Nanobody against the small ribosomal subunit protein bS20: what each mutation did at the interface

The starting design is a 118-residue nanobody, and its target is the small ribosomal subunit protein bS20, which binds RNA in the bacterial ribosome. The modelled site lies mostly on target helices rich in lysine and arginine, with one acidic residue, E40, among them.

Target sequence: MATHRSAEKRDRQNKKRRARNAAVKSQTKTEIKKVLAAVESKDGESSERALKAAVRVIKKAASKGVYHKNNASRKVSRLTRKVAALKKA
Starting binder: QVQLVESGGGLVQAGGSLRLSCAASGSVSSVLLYGWYRQAPGKERELVAAIDDEGSRTYYADSVKGRFTISRDNAKNTVYLQMNSLKPEDTAVYYCAAILDDDLEYYWGQGTQVTVSS

Predicted structure:
């Protein structure tokens, strides 16, 4: 009795979790792309603004388990260096 | 790892057109952005156009807006640069580039020469 209904509940929760994770990953990629575009345009102000938004979203994604924390730290570090290099040029 | 192979460069008269192609292979599902860059002799490599992994967002350098169009064929994993109304100032080696989500590093093709004569 309970095993069939428990399996259906587990399946529904798994689908909901996967959809949420996909949305978080998509948002994270979008914010990363905004940083890269701003850096390539050599717009320092826009680059800094975009970086702050991307870091927030990346760290949030890591806290939700969408990215391993080492991956998230690497993304933050690499984006930060790209923006810093622009300011020194 | 992504491998990029450019083609379509050549010699063209000012006002003419060329279409560059960039065939991507390897970890193409990891790509965040494809870009076309160019480097003229004695100058730094500069971004010309970029397109995201979904094909929905594009960027163009001011010097090429209205003349160049970047596009993708997802089925062929190929990125195109349609170059219209070419000027001698567009003469350069054109490089296809990809930046991957997992390492945020740039991967480059070998380049294709575009020469625009007066």

Binder numbering runs straight along the chain, not by an antibody scheme. In the starting model, L32 and L33 of CDR1 packed around the target's K29, I32, K33 and L36. In CDR2, D52 and D53 formed salt bridges with the target's K33. CDR3 covered the other side: I99 on L36, D101 paired with K75, L104 packed over K75, R78 and L79, and E105 paired with R78. The binder's Y37 and Y106 hydrogen-bonded to the target's E40.

No measured affinities support anything below: the structures and the outcomes are all computed.

1. Step one was D53E + D101F. What this variant was predicted to do to binding, relative to the starting design, was improve it, so it became the baseline. E53 in CDR2 kept the salt bridge with the target's K33. In CDR3, D101 had a salt bridge and a backbone hydrogen bond to K75. F101 gave up the first, kept the second, and packed on T28, K29, I32, Y67 and K75. The gain probably reflects that broader, greasy contact, though the two mutations were not tested apart.

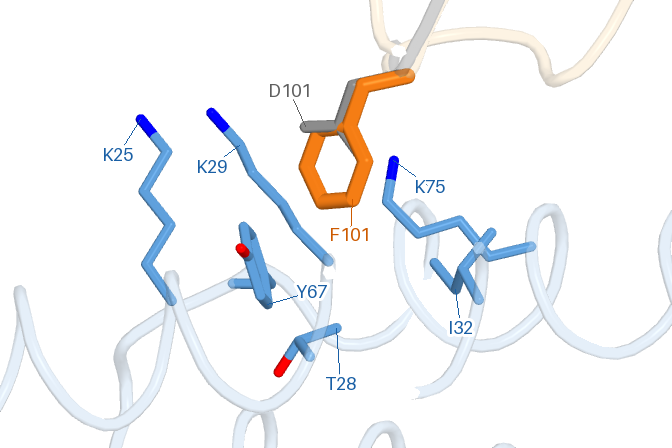
D101F in close-up, with the old binder side chain in gray, the new one in orange and target residues K25, T28, K29, I32, Y67 and K75 in blue. The close-ups each come from a single predicted structure, whose polar contacts are dashed; a bond that most other predictions lack is treated as absent in the text.

2. Next came I99V + D103E, both in CDR3. Predicted effect on affinity: detrimental, so the baseline stayed. I99 had packed on the target's L36, and the smaller V99 hardly reached it. E103 kept the backbone hydrogen bond to R78 and added a salt bridge with R74. Nearby, though, L104 lost its backbone hydrogen bond to K82 and Y106 lost its bond to E40. The new charge pair apparently did not cover those losses.

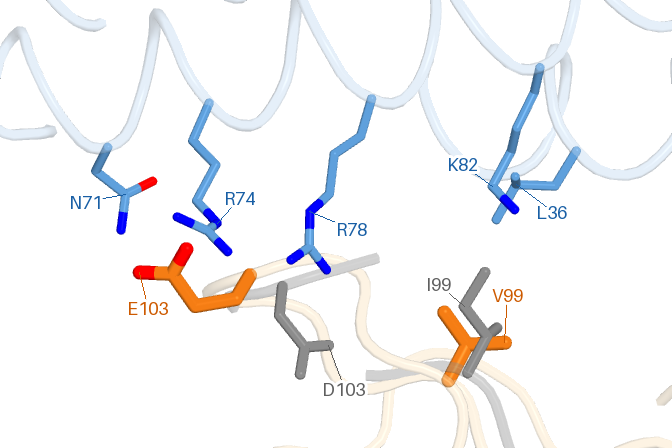
I99V and D103E in close-up, with target residues L36, N71, R74, R78 and K82.

3. Variant: L32I + F101D. Predicted verdict: strongly destabilizing for binding, and not carried forward. L32 in CDR1 had packed on the target's K29, I32 and K33, and F101 on its five-residue patch. The model could not place either replacement with confidence. Aspartate is small and charged, so it probably could not replace phenylalanine's packing.

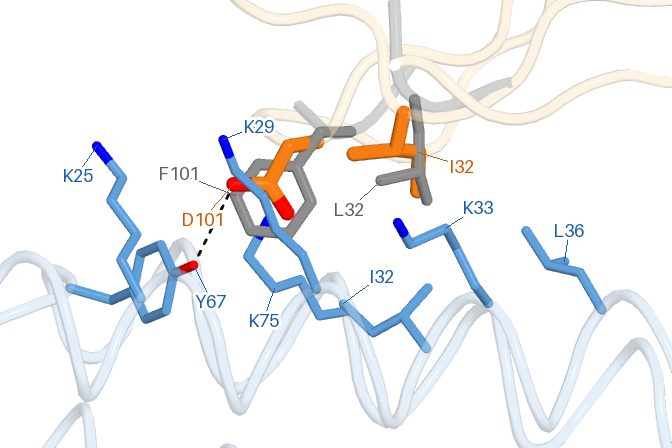
L32I and F101D in close-up, with target residues K25, K29, I32, K33, L36, Y67 and K75.

4. With L33F + F101D, the binder's engagement with the target was predicted to fade, and the baseline held. F33 in CDR1 still packed on the target's K33 but lost L36. D101 recovered the salt bridge with K75 and kept the backbone bond, while the packing on T28, K29, I32 and Y67 disappeared. One salt bridge seems a poor trade for that much buried surface.

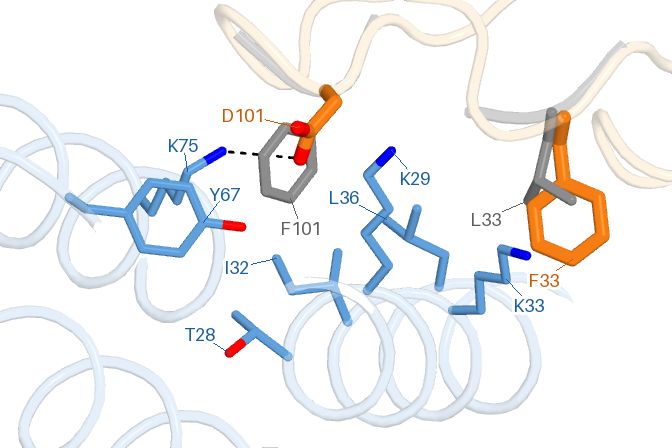
L33F and F101D in close-up, with target residues T28, K29, I32, K33, L36, Y67 and K75.

5. The D52G + D102G form of the binder was predicted to grip the target much less tightly than the baseline, which stayed in place. D52 in CDR2 had a salt bridge with the target's K33, whereas D102 in CDR3 only grazed K75. Neither glycine was placed reliably. Glycine has no side chain to carry a charge, so the loss of D52's salt bridge is a likely contributor.

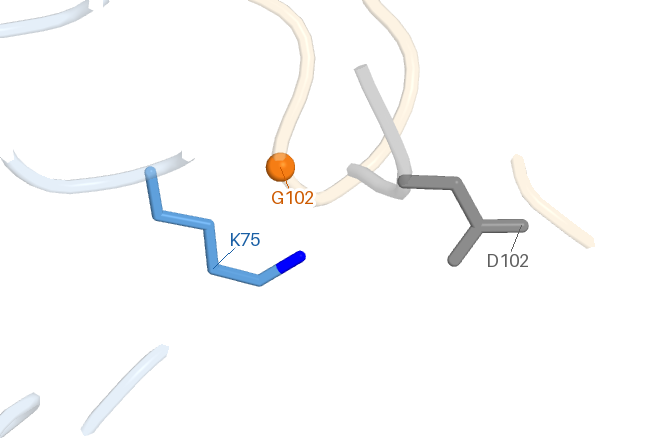
D102G in close-up, the variant laid onto the earlier design's pose, with target residue K75.

6. What D52E + F101N was predicted to do to binding was reduce it sharply, and the baseline was kept. D52E preserved the negative charge facing the target's K33 but lengthened the side chain. F101N swapped an aromatic ring for a small polar group at the T28, K29, I32, Y67 and K75 patch. Neither new residue had a trustworthy position. The lost hydrophobic surface at 101 is the likelier problem, but the pairing leaves that open.

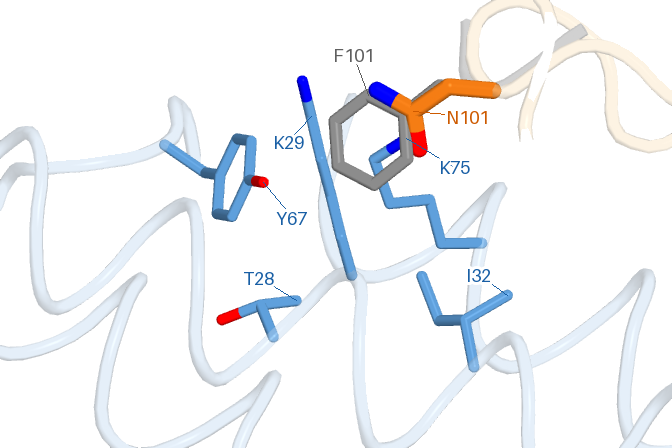
F101N in close-up, with target residues T28, K29, I32, Y67 and K75.

7. Then F101I + L104K, both in CDR3. Predicted effect on affinity: severely detrimental, with no change to the baseline. L104 had packed on the target's K75, R78 and L79 and made a backbone hydrogen bond to K82. Lysine there brings a positive charge to a positively charged neighborhood, so repulsion is a reasonable suspicion. The model settled on no clear placement for K104 or I101.

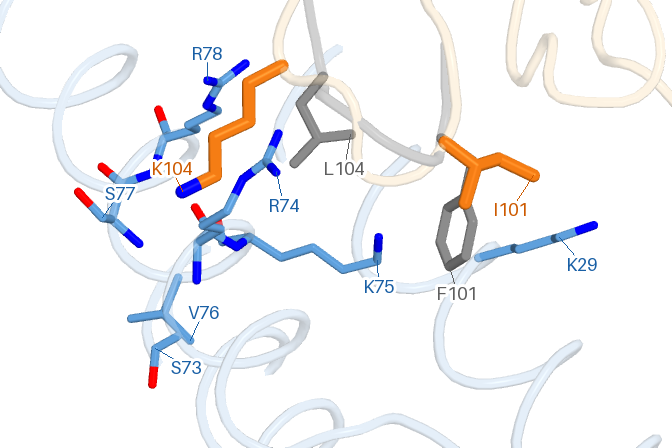
F101I and L104K in close-up, the variant laid onto the earlier design's pose, with target residues K29, S73, R74, K75, V76, S77 and R78.

8. Variant: F101Y + D103W. Predicted verdict: strongly destabilizing for binding, so it was dropped. Tyrosine keeps the aromatic ring of F101 and adds a hydroxyl. D103 touched the target only through a backbone hydrogen bond to R78, and tryptophan is far bulkier. Neither side chain could be positioned with confidence. That bulk may have disturbed the loop, but the contacts cannot show it.

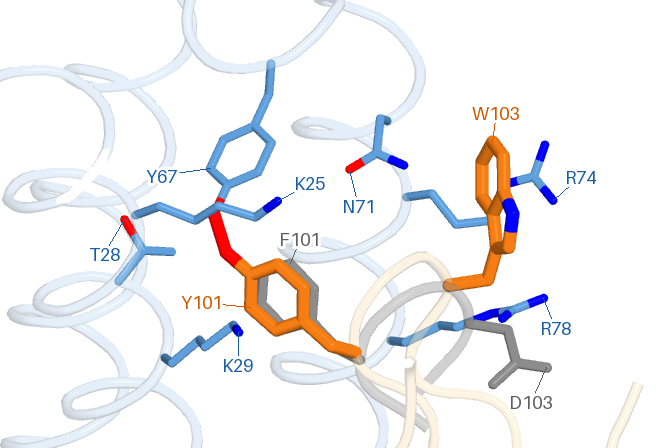
F101Y and D103W in close-up, with target residues K25, T28, K29, Y67, N71, R74 and R78.

9. With F101V + D102N, engagement with the target was predicted to fade badly, and the baseline stood. Here the model did keep a pose. V101 held the backbone hydrogen bond to the target's K75 but lost all of F101's packing, while N102 grazed K75 much as D102 had. Valine's smaller side chain probably offered too little surface.

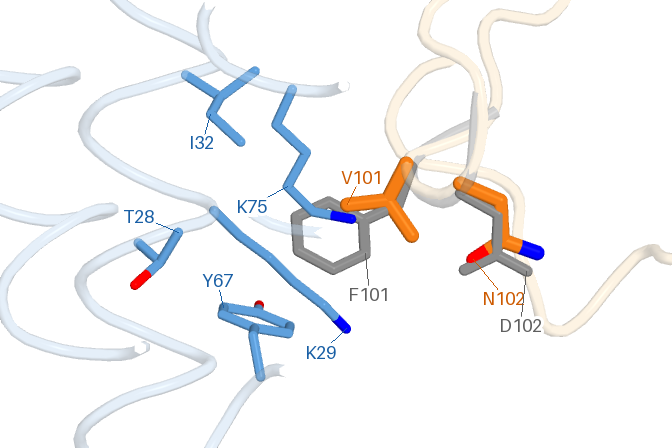
F101V and D102N in close-up, with target residues T28, K29, I32, Y67 and K75.

10. The E53Y + F101T form was predicted to grip the target far less tightly, and it was not adopted. E53 had held a salt bridge with the target's K33, which an uncharged tyrosine cannot replace. T101 is smaller and more polar than F101. Both new residues were left without a dependable placement, so the two effects cannot be separated.

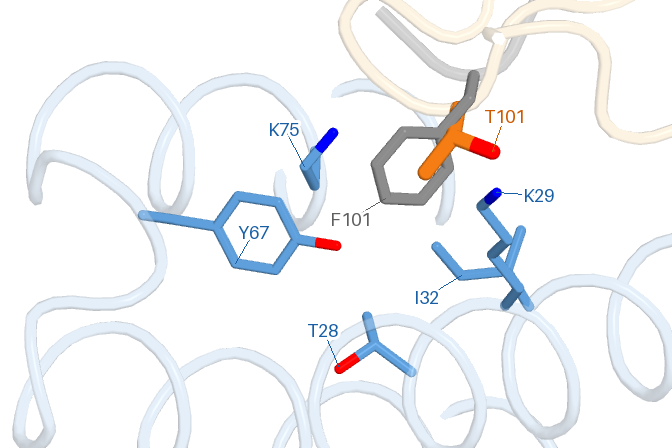
F101T in close-up, with target residues T28, K29, I32, Y67 and K75.

11. What F101I + D102W was predicted to do to binding was reduce it, and the baseline was retained. I101 kept the backbone hydrogen bond to the target's K75 but none of F101's packing. W102, despite its size, made only glancing contact with N71 and K75. The large new side chain evidently did not make up for the surface lost next door.

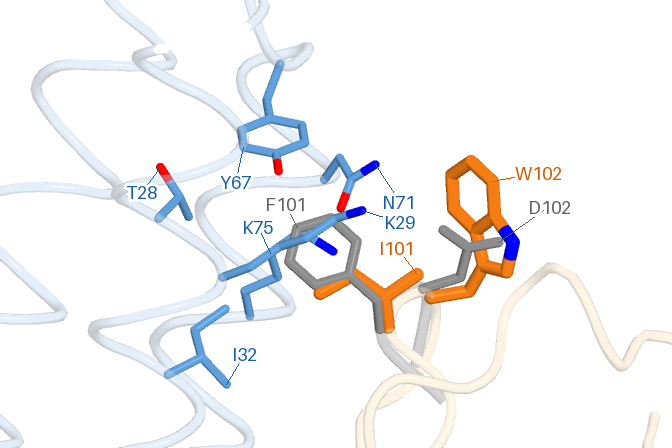
F101I and D102W in close-up, with target residues T28, K29, I32, Y67, N71 and K75.

12. Next, E53D + R57E, both in CDR2. Predicted effect on affinity: severely detrimental, leaving the baseline unchanged. E53 had paired with the target's K33, and R57 had no steady contact. Neither replacement was placed confidently. D53 had made this same salt bridge in the starting design, so the contacts do not explain so large a drop.

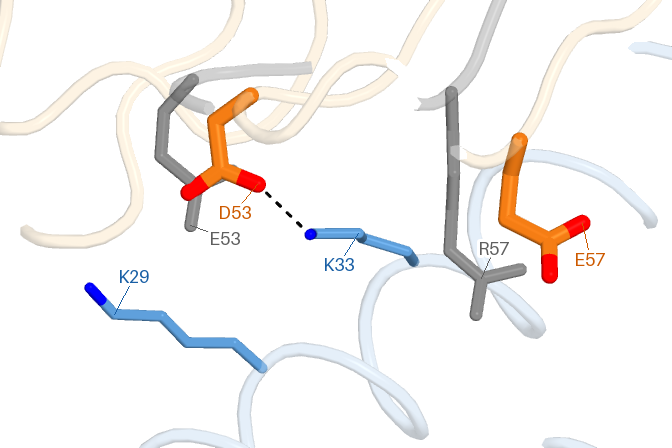
E53D and R57E in close-up, with target residues K29 and K33.

13. Variant: L33K + Y59F. Predicted verdict: strongly stabilizing for binding, and the new baseline. L33 had packed on the target's K33 and L36. The binder's new K33 kept L36 and added packing and a salt bridge with E40. F59 in CDR2, where tyrosine had made no steady contact, now packed on E40 too. Y37 lost its contacts with E40, but a positive charge beside that acidic residue probably more than repaid them.

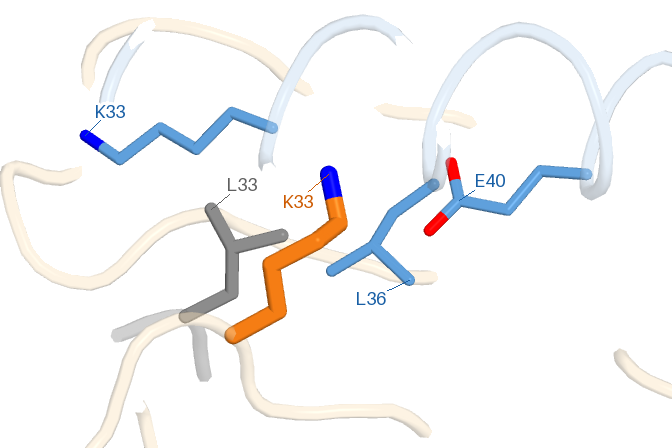
L33K in close-up, with target residues K33, L36 and E40.

14. With L32I + L104P, engagement was predicted to fade drastically, and the baseline stayed. L32 had packed on the target's K29 and K33. L104 had packed on I32, K75, R78 and L79, with a backbone hydrogen bond to K82. The model found no convincing position for either new residue. Proline restricts the backbone, which may have cost the loop its fit.

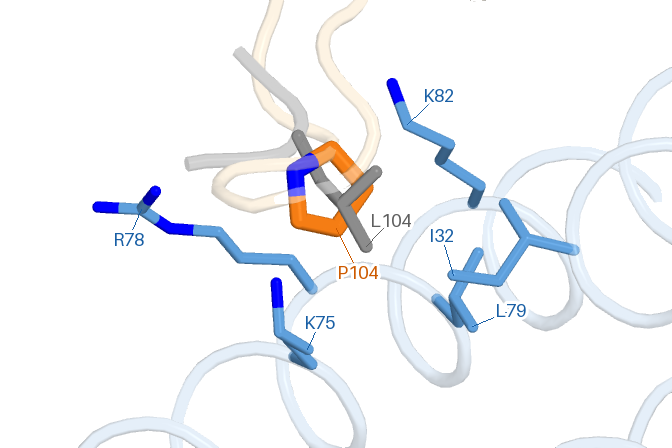
L104P in close-up, with target residues I32, K75, R78, L79 and K82.

15. The R57Y + F59I form was predicted to grip the target less tightly, so it was set aside. Y57 gained packing on the target's A37, and Y37 and Y106 regained hydrogen bonds to E40. Against that, I59 lost F59's packing on E40 and only brushed A37 and S41, and L104 let go of I32. Losing the aromatic ring at 59 may have mattered most.

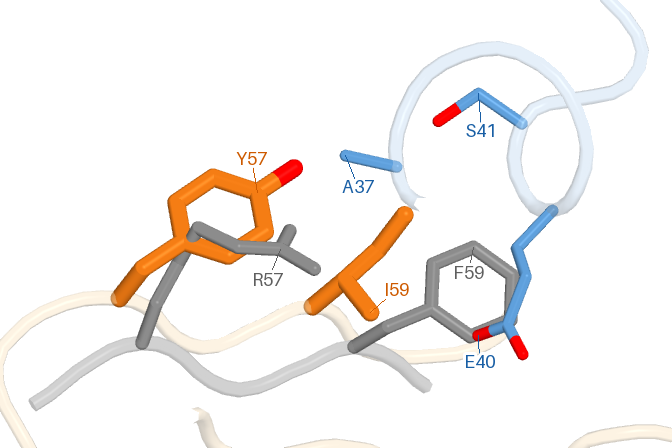
R57Y and F59I in close-up, with target residues A37, E40 and S41.

16. What K33Y + F101E was predicted to do to binding was reduce it greatly, and the baseline remained. Y33 packed on the target's K33 and L36 but lost the salt bridge with E40. E101 hydrogen-bonded to Y67 and kept the backbone bond to K75, yet packed only on K29. Y37 and Y106 regained hydrogen bonds to E40, apparently too little to offset a lost charge pair and a lost hydrophobic patch.

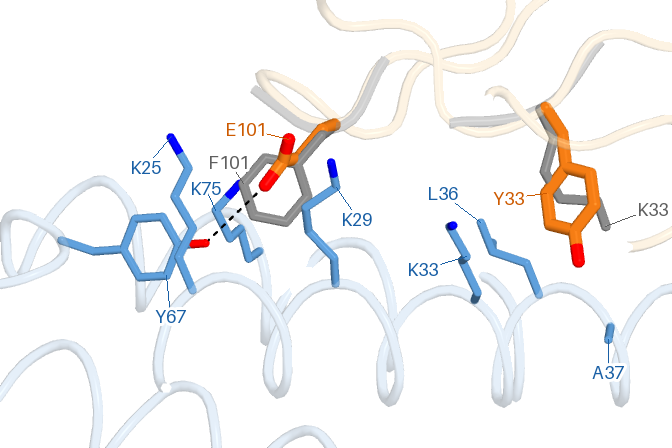
K33Y and F101E in close-up, with target residues K25, K29, K33, L36, A37, Y67 and K75.

17. Last came K33R + F101I. Predicted effect on affinity: beneficial, and this variant was carried forward. R33 kept the positive charge, the packing and the salt bridge with the target's E40. I101 packed on K29 and K75, less than F101 had covered, and kept the backbone bond to K75. Elsewhere, E54 gained a salt bridge with the target's K33, and L32 packed on I32 again. Those additions may account for the gain, but the contacts do not settle it.

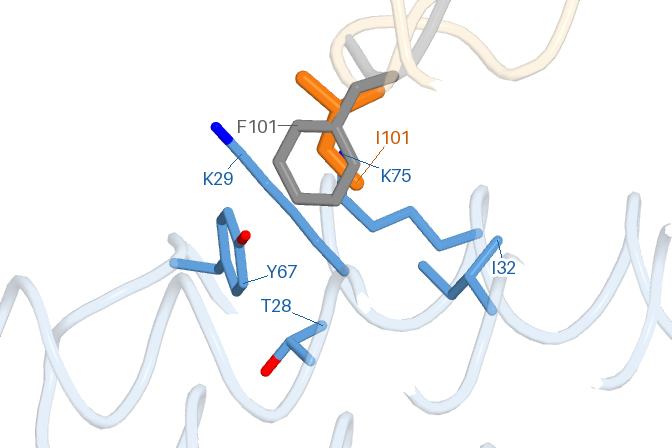
F101I in close-up, with target residues T28, K29, I32, Y67 and K75.

The step 17 design finished as the overall best, predicted to bind far better than the start. It carries L33R, D53E, Y59F and D101I.

Final binder: QVQLVESGGGLVQAGGSLRLSCAASGSVSSVLRYGWYRQAPGKERELVAAIDEEGSRTFYADSVKGRFTISRDNAKNTVYLQMNSLKPEDTAVYYCAAILIDDLEYYWGQGTQVTVSS

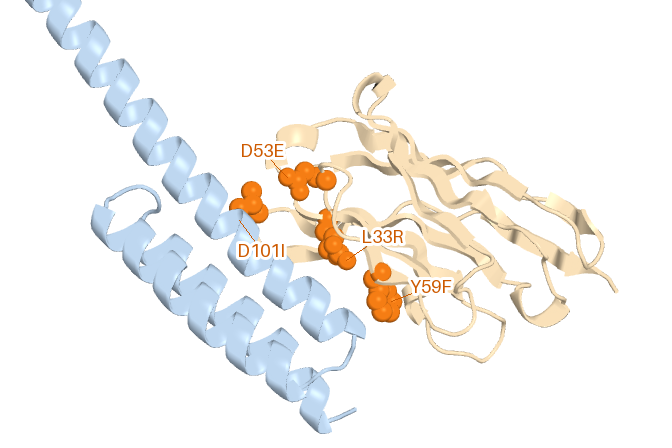
The whole final complex, with the target in pale blue, the binder in pale orange and the side chains that differ from the start as orange spheres.

What does this target want from a binder? Every step changed two residues, so these lessons are what the predictions favor, not isolated effects.

At binder position 33, they favor a positive charge facing the target's E40: lysine and arginine both appeared in improved designs, while phenylalanine and tyrosine appeared in weaker ones. At 59, phenylalanine looks better than isoleucine.

At 101, they favor a hydrophobic side chain of good size. Phenylalanine served well, and isoleucine did so only alongside R33. Valine, threonine, asparagine, glutamate, tyrosine and a return to aspartate all came with losses, each beside a second mutation.

In CDR2, keep the acids that meet the target's K33: D52 and E53. Their replacements, even conservative ones, came with large predicted losses. At 104, keep leucine and avoid lysine or proline. L32, I99, D102 and D103 are also best left alone, since every variant that changed them was predicted to be weaker. E105, never altered, holds a salt bridge with the target's R78 in the final model.

Above all, match acids to the target's lysines and arginines, a base to its E40, and hydrophobic bulk to the surface between them.